# Swapping side chains on a minibinder against EsxM

The target is the bacterial ESAT-6-like protein EsxM: MASRFMTDPHAMRDMAGRFEVHAQTVEDEARRMWASAQNISGAGWSGQAEATSLDTMTQMNQAFRNIVNMLHGVRDGLVRDANNYEQQEQASQQILSS

The starting binder is: EEELEEEIEELEEEIEELQEDAKEVLDYVRANPNGPKYQELLAKYFADKALEYSSQFLELLREERERERRR

Here is the predicted structure of the unmutated complex.
């Protein structure tokens, strides 16, 4: 009996692909939100409101960047695990078939 | 303004899907200790922060419009 995730590199790669799509989607949303915020910030905000909105936009951008980096880390970890299991499977098959 | 609200709603939907996938990965990592355990928890944390900051920015826009209407 084996769980569908413990020794199944196809399931690992499928999840890695989902995290890659998540990262691309977040990155695209961040670009669109940044562009929208820049268009709005040119609307003649007061100096204190403008300073506060710039700080908030900077924090937003940093949070999105951190999310993308972390999603890539999960993707890479799942791919590495899948590759390791495939190498172990291939080594076992070579022993059995020789 | 309306574009930003739509973009925040799309981000909320993406975060929900990410949270569902993160739960599946967490269950997998518990069965396989070599996986990226802390990265799934951090992904949820940073996704919540991005939503929080996006909502704060939208609130700033609404407050500025109210001040302009009073002038």
């Amino acid at each position: 009996m084996a769980s569908r995730f413990m020794t199944d590199p196809h399931a690992m790669r499928d999840m890695a692909g989902r995290f890659e799509v998540h990262a691309q989607t977040v990155e695209d949303e961040a670009r669109r939100m940044w562009a929208s915020a820049q268009n709005i910030s040119g609307a003649g905000w007061s100096g204190q409101a403008e300073a506060t909105s710039l700080d908030t936009m900077t924090q937003m951008n940093q949070a999105f960047r951190n999310i993308v980096n972390m999603l890539h880390g999960v993707r890479d970890g799942l791919v590495r695990d899948a590759n390791n299991y495939e190498q172990q499977e291939q080594a076992s098959q070579q022993i059995l078939s020789s | 303004e309306e574009e930003l609200e739509e973009e925040i709603e799309e981000l909320e939907e993406e975060i929900e899907e990410l949270q569902e996938d993160a739960k599946e990965v967490l269950d997998y990592v518990r069965a396989n200790p070599n996986g990226p355990k802390y990265q799934e928890l951090l992904a949820k944390y940073f996704a919540d922060k991005a939503l929080e900051y996006s909502s704060q920015f939208l609130e700033l826009l609404r407050e500025e419009r109210e001040r302009e209407r009073r002038r």

All structures and effects on binding are a model's predictions, presumably reasonable but not measured.

## Trial 1: E3D+E17K+Y28F+A50Q

With E3D+E17K+Y28F+A50Q installed, the binder is predicted to be inferior to the start. The variant cannot be placed reliably, so only the old contacts offer clues. Y28F takes the hydroxyl off a ring lying against target F5, M12 and L78, and A50Q puts a polar group near hydrophobic target F64 and I67. Either might hurt.

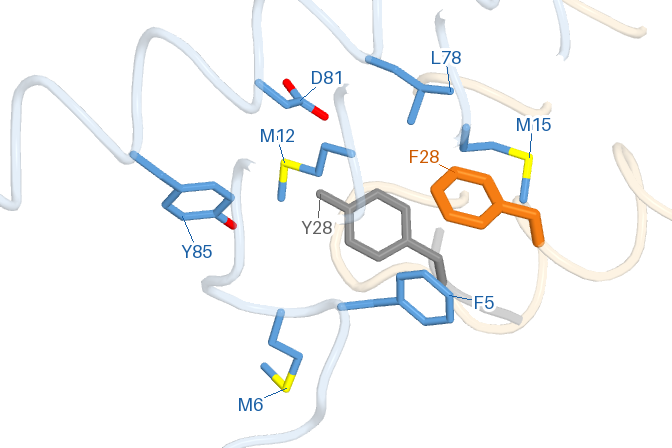
Y28F laid onto the earlier pose near target F5, M12 and L78, with the old side chain gray, the new one orange and target residues blue. Only one of the repeated predictions is pictured each time, with dashes for its possible hydrogen bonds; only those that persist from model to model count as bonds in the text.

## Trial 2: Y38K+Q39S

Y38K+Q39S, applied to the starting design, yields a far tighter predicted binder and becomes the running best. On helix 2, Q39 only grazes target G73 and V74, whereas S39 hydrogen bonds to target D81 and N84. The binder also resettles, with helix 1 gaining contacts at target V26, S36 and W45. Position 38 has no lasting contact either way, so serine is the likelier cause, though it is not tested alone.

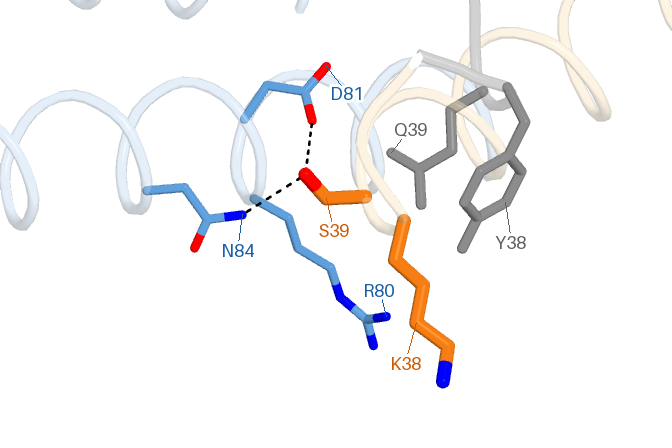
Q39S and Y38K with target R80, D81 and N84, the old binder laid onto the new pose.

## Trial 3: L42Y+A50L

Assuming the binder acquires L42Y+A50L, the modelled complex is about as stable as before, and the pair is not kept. Y42 adds target G77 to its contact with R80, and L50 reaches target F19, I67, M70 and L71. Losses elsewhere, including binder E24's salt bridge to target R4, may cancel the extra packing.

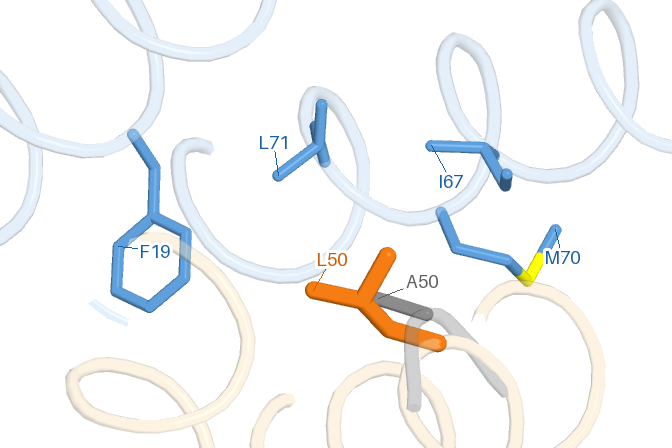
A50L beside target F19, I67, M70 and L71.

## Trial 4: L18A+A47L

Given L18A+A47L, the model expects greatly diminished binding. In helix 1, L18 rests against target H22 and L71, and alanine no longer reaches L71. The new L47 on helix 2 finds no steady partner in return. Lost hydrophobic packing at 18 is a plausible cause.

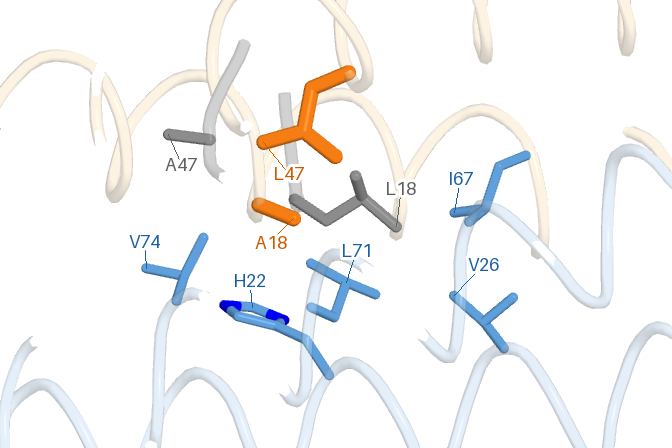
L18A and A47L with target H22, L71 and V74.

## Trial 5: E1S+E17D+L42Y+E64A

In predicted binding, E1S+E17D+L42Y+E64A makes the binder superior to the running best, and all four swaps carry forward. The contacts do not explain why. Each new residue only skims the target, and E64A gives up packing against target W45 and M57 and a hydrogen bond to S53. Nearby, binder L61 trades target W45 for M33.

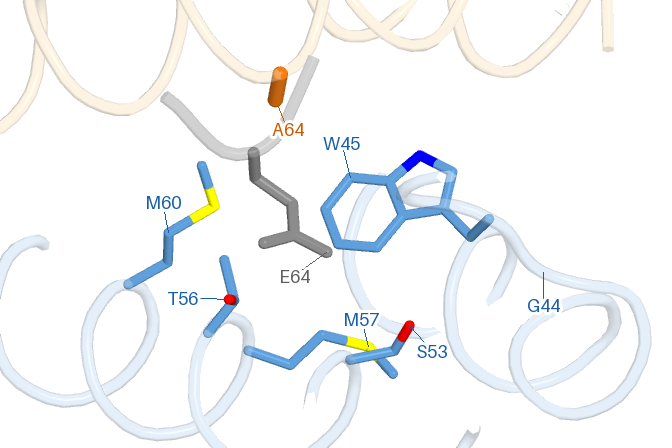
E64A with target W45, S53, M57 and M60.

## Trial 6: L18F+R71Q

With L18F+R71Q in place, the binder is expected to prove far inferior. The pose changes, and position 18 leaves target H22 and L71 for I67, perhaps because the rigid ring does not fit where leucine does. The binder's last residue also loses its faint contact around target W45.

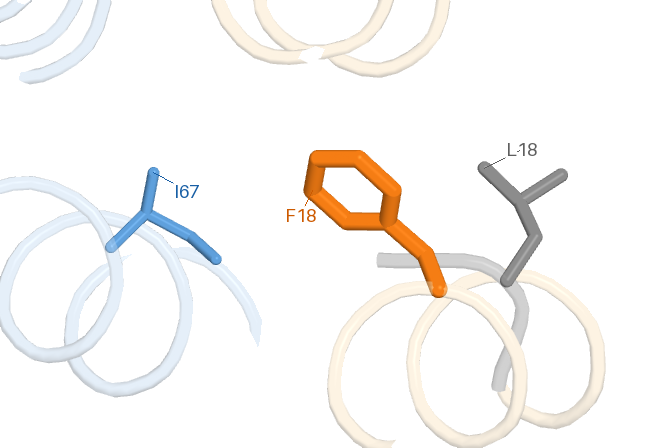
L18F with target I67, the old binder laid onto the new pose.

## Trial 7: S1Y+L4W+E7D+E14D

Applying S1Y+L4W+E7D+E14D yields a much looser binder in the model. Y1 and W4 both lie against target I40, and D7 gains a salt bridge to target R32, but position 4 loses target M33. The shorter D14 drops the hydrogen bond to target H22 and sits near target E29, where the like charges probably repel.

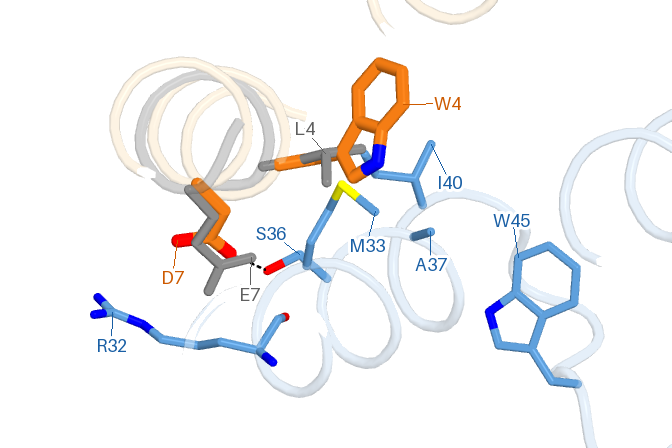
L4W and E7D with target R32, M33, S36 and I40.

## Trial 8: F46L+Y53F+F57H+E68D

If the binder takes on F46L+Y53F+F57H+E68D, the complex is predicted to be far less stable. No dependable pose emerges. In the running best, F46, Y53 and F57 line helix 2 and cover a largely hydrophobic stretch from target M60 to V74. Polar histidine seems a poor match there, though the blame cannot be divided.

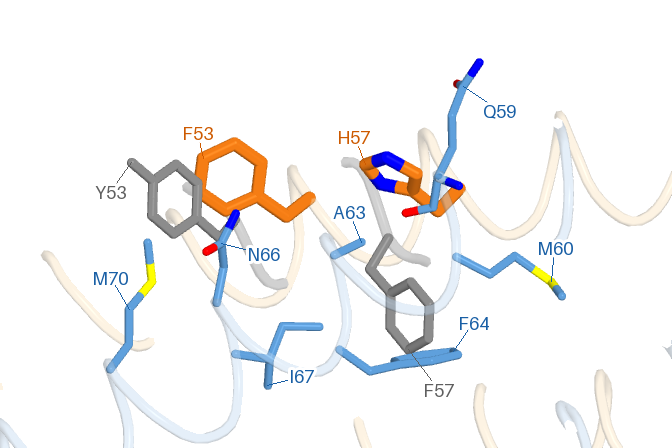
F57H and Y53F with target M60, F64, N66, I67 and M70.

## Trial 9: F46L+R67M

Given F46L+R67M, expected binding falls sharply. L46 keeps target G73 and V74 but loses M70, and binder Y28 loses its hydrogen bond to target D81. M67 makes new contacts with target S53 and T56, which apparently cannot compensate.

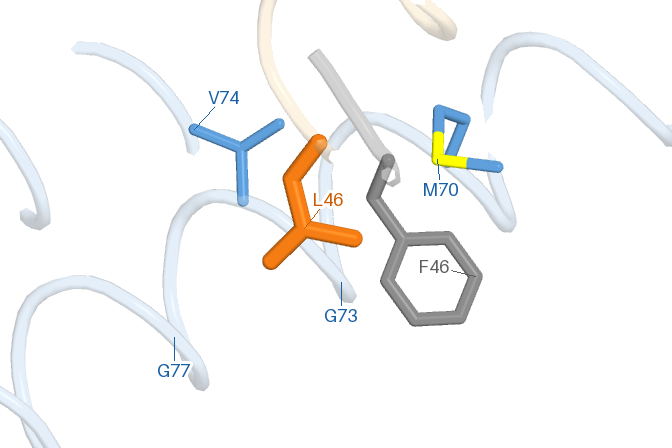
F46L beside target M70, G73 and V74.

## Trial 10: A31L+A43P

For predicted binding, A31L+A43P leaves the binder on par with the running best, which stays unchanged. Position 31 moves from brushing target M6 to resting on A2, and P43 meets target G77 just as alanine does. Proline may be tolerated because it sits early in helix 2, where its missing backbone hydrogen bond costs less.

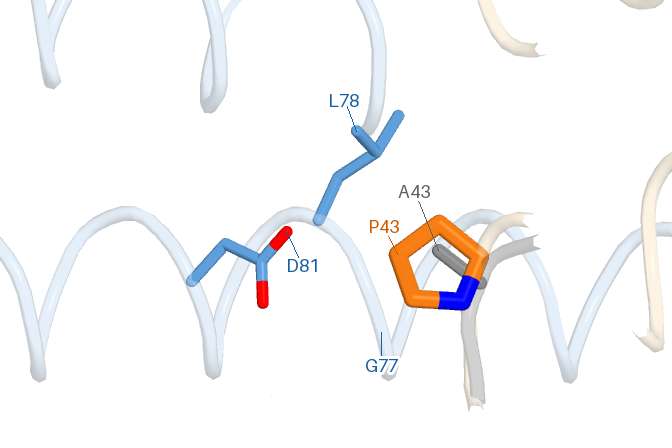
A43P near target G77, L78 and D81.

## Trial 11: L11Y+E14R+L18K+E40Q

With L11Y+E14R+L18K+E40Q installed, the binder is computed to be far inferior. Its placement is uncertain, but the old contacts suggest strain along helix 1. L11Y adds bulk against target V26, A30 and M33, E14R reverses the charge facing target H22, and L18K brings a charge to hydrophobic target L71.

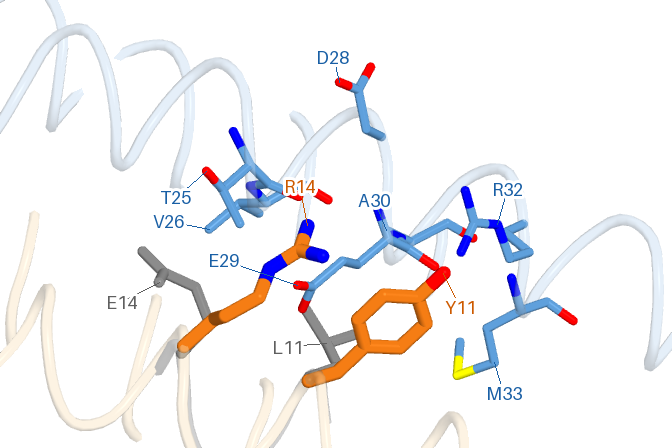
L11Y and E14R laid onto the earlier pose near target T25, V26, A30 and M33.

## Trial 12: L4V+A22Y+Y28F+F57M

L4V+A22Y+Y28F+F57M gives a much looser predicted binder. The model settles on no trustworthy pose. F28 lacks the hydroxyl that likely bonds to target D81, and Y22 may crowd target F19. The swaps at 4 and 57 also shrink side chains that pack against the target, so several causes are possible.

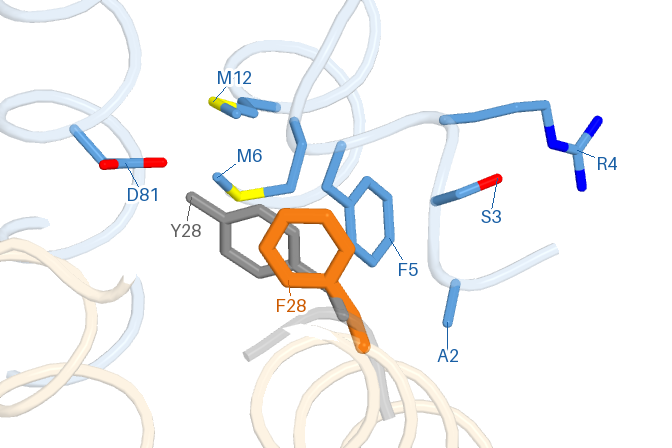
Y28F with target F5, M6, M12 and D81.

## Trial 13: A22F+R67L

Assuming the binder acquires A22F+R67L, the computed complex is much less stable. Its geometry is again unresolved. In the running best, R67 has no regular partner, while A22 on helix 1 already touches target F19. That makes a ring in a methyl-sized space the main suspect, consistent with the A22Y variant.

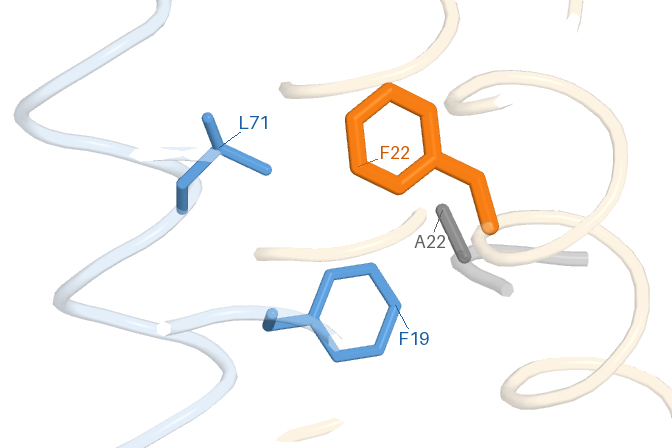
A22F beside target F19 and L71.

## Trial 14: F46I+S54M

Given F46I+S54M, the model expects weaker binding. The binder adopts another pose, in which position 54 leaves target I67 for V26, E29, A30, M33 and F64, while I46 merely grazes target I67. The methionine's broad contact apparently does not repay the loss of F46's seat on target M70, G73 and V74.

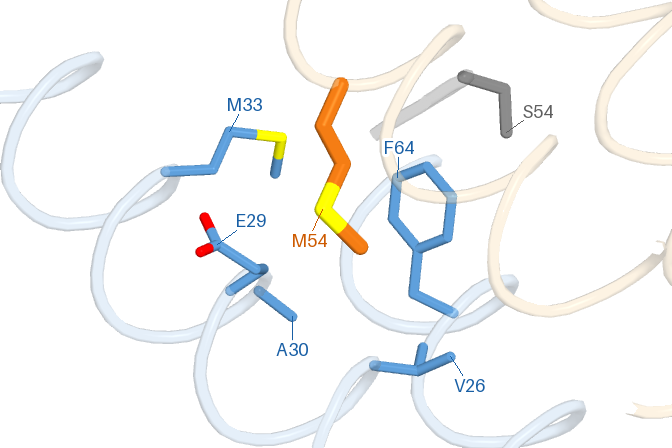
S54M with target V26, M33 and F64, the old binder laid onto the new pose.

## Trial 15: E24K+F46L

In modelled binding, E24K+F46L makes the binder inferior to the running best. K24 on helix 1 still touches target M15 but brings a positive charge near target R18. L46 holds only target G73, losing M70 and V74. Repulsion and poorer packing may both contribute.

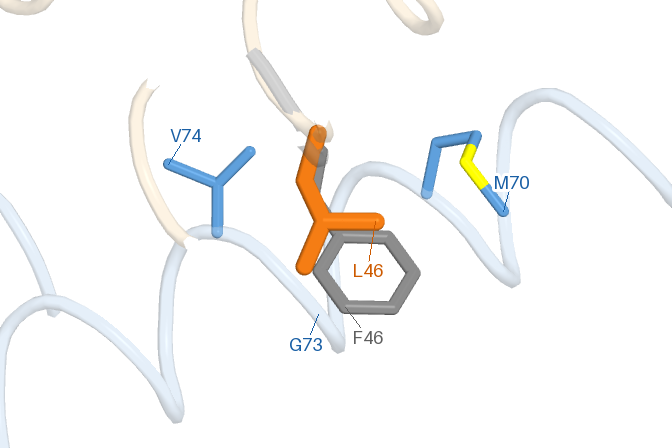
F46L with target M70, G73 and V74.

## Trial 16: F46Q+R71A

With F46Q+R71A installed, the binder is predicted to be weaker. Q46 keeps target G73 and V74 but misses M70, and A71 makes no steady contact. Hydrogen bonds from binder Y28 to target D81 and from binder S39 to target N84 also disappear. Every replacement of F46 that can be placed loses target M70, suggesting that the ring's reach matters, though none is tested alone.

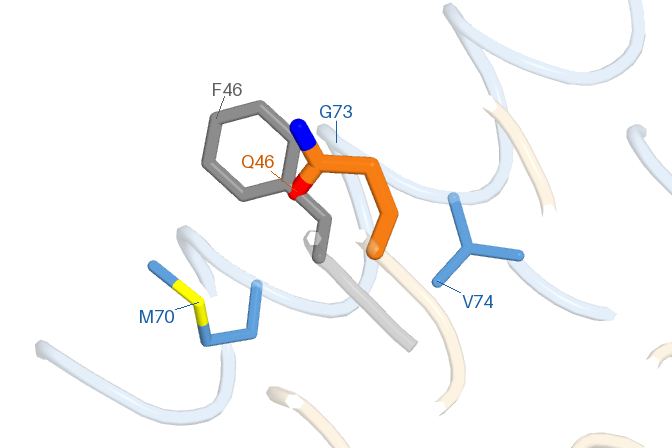
F46Q with target M70, G73 and V74.

## The resulting design

The best design comes from trial 5 and carries E1S+E17D+Y38K+Q39S+L42Y+E64A. It has a confidently modelled interface and is predicted to bind far better than the start.

Its sequence is: SEELEEEIEELEEEIEDLQEDAKEVLDYVRANPNGPKKSELYAKYFADKALEYSSQFLELLREARERERRR

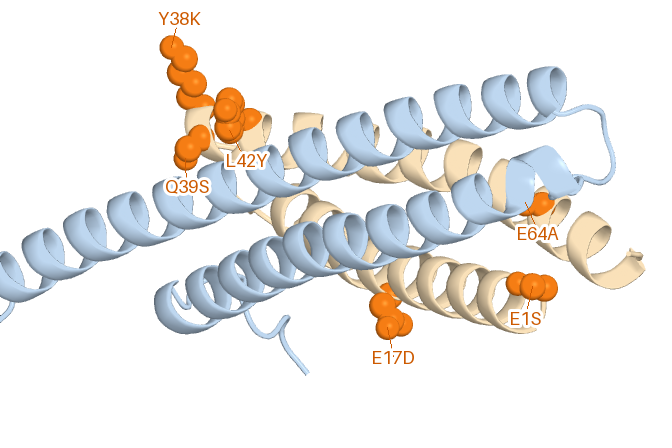
The final complex, with the target pale blue, the binder pale orange and side chains that differ from the start as orange spheres.

## What EsxM wants from a binder

The predictions favor two helices with closely fitted hydrophobic side chains and well-placed polar anchors. Because swaps always come in groups, the preference at each position is an inference.

On helix 1, they favor leucines at 4 and 11 against target M33, leucine at 18 against target L71, and small A22 with V25 against target F19. Acidic E14 and D21 hydrogen bond to target H22, and D21 also pairs with target R18. Y28 offers both a ring for target F5, M6 and M12 and a hydrogen bond to target D81.

On helix 2, they favor a small polar serine at 39 for target D81 and N84, followed by aromatic F46, Y53 and F57 along the target's M60 to V74 stretch.

They argue against bulk at 22, resizing or charging L18, replacing F46, and placing like charges beside target R18 or E29. Extra contacts alone do not assure better predicted binding, especially when established ones are lost in exchange.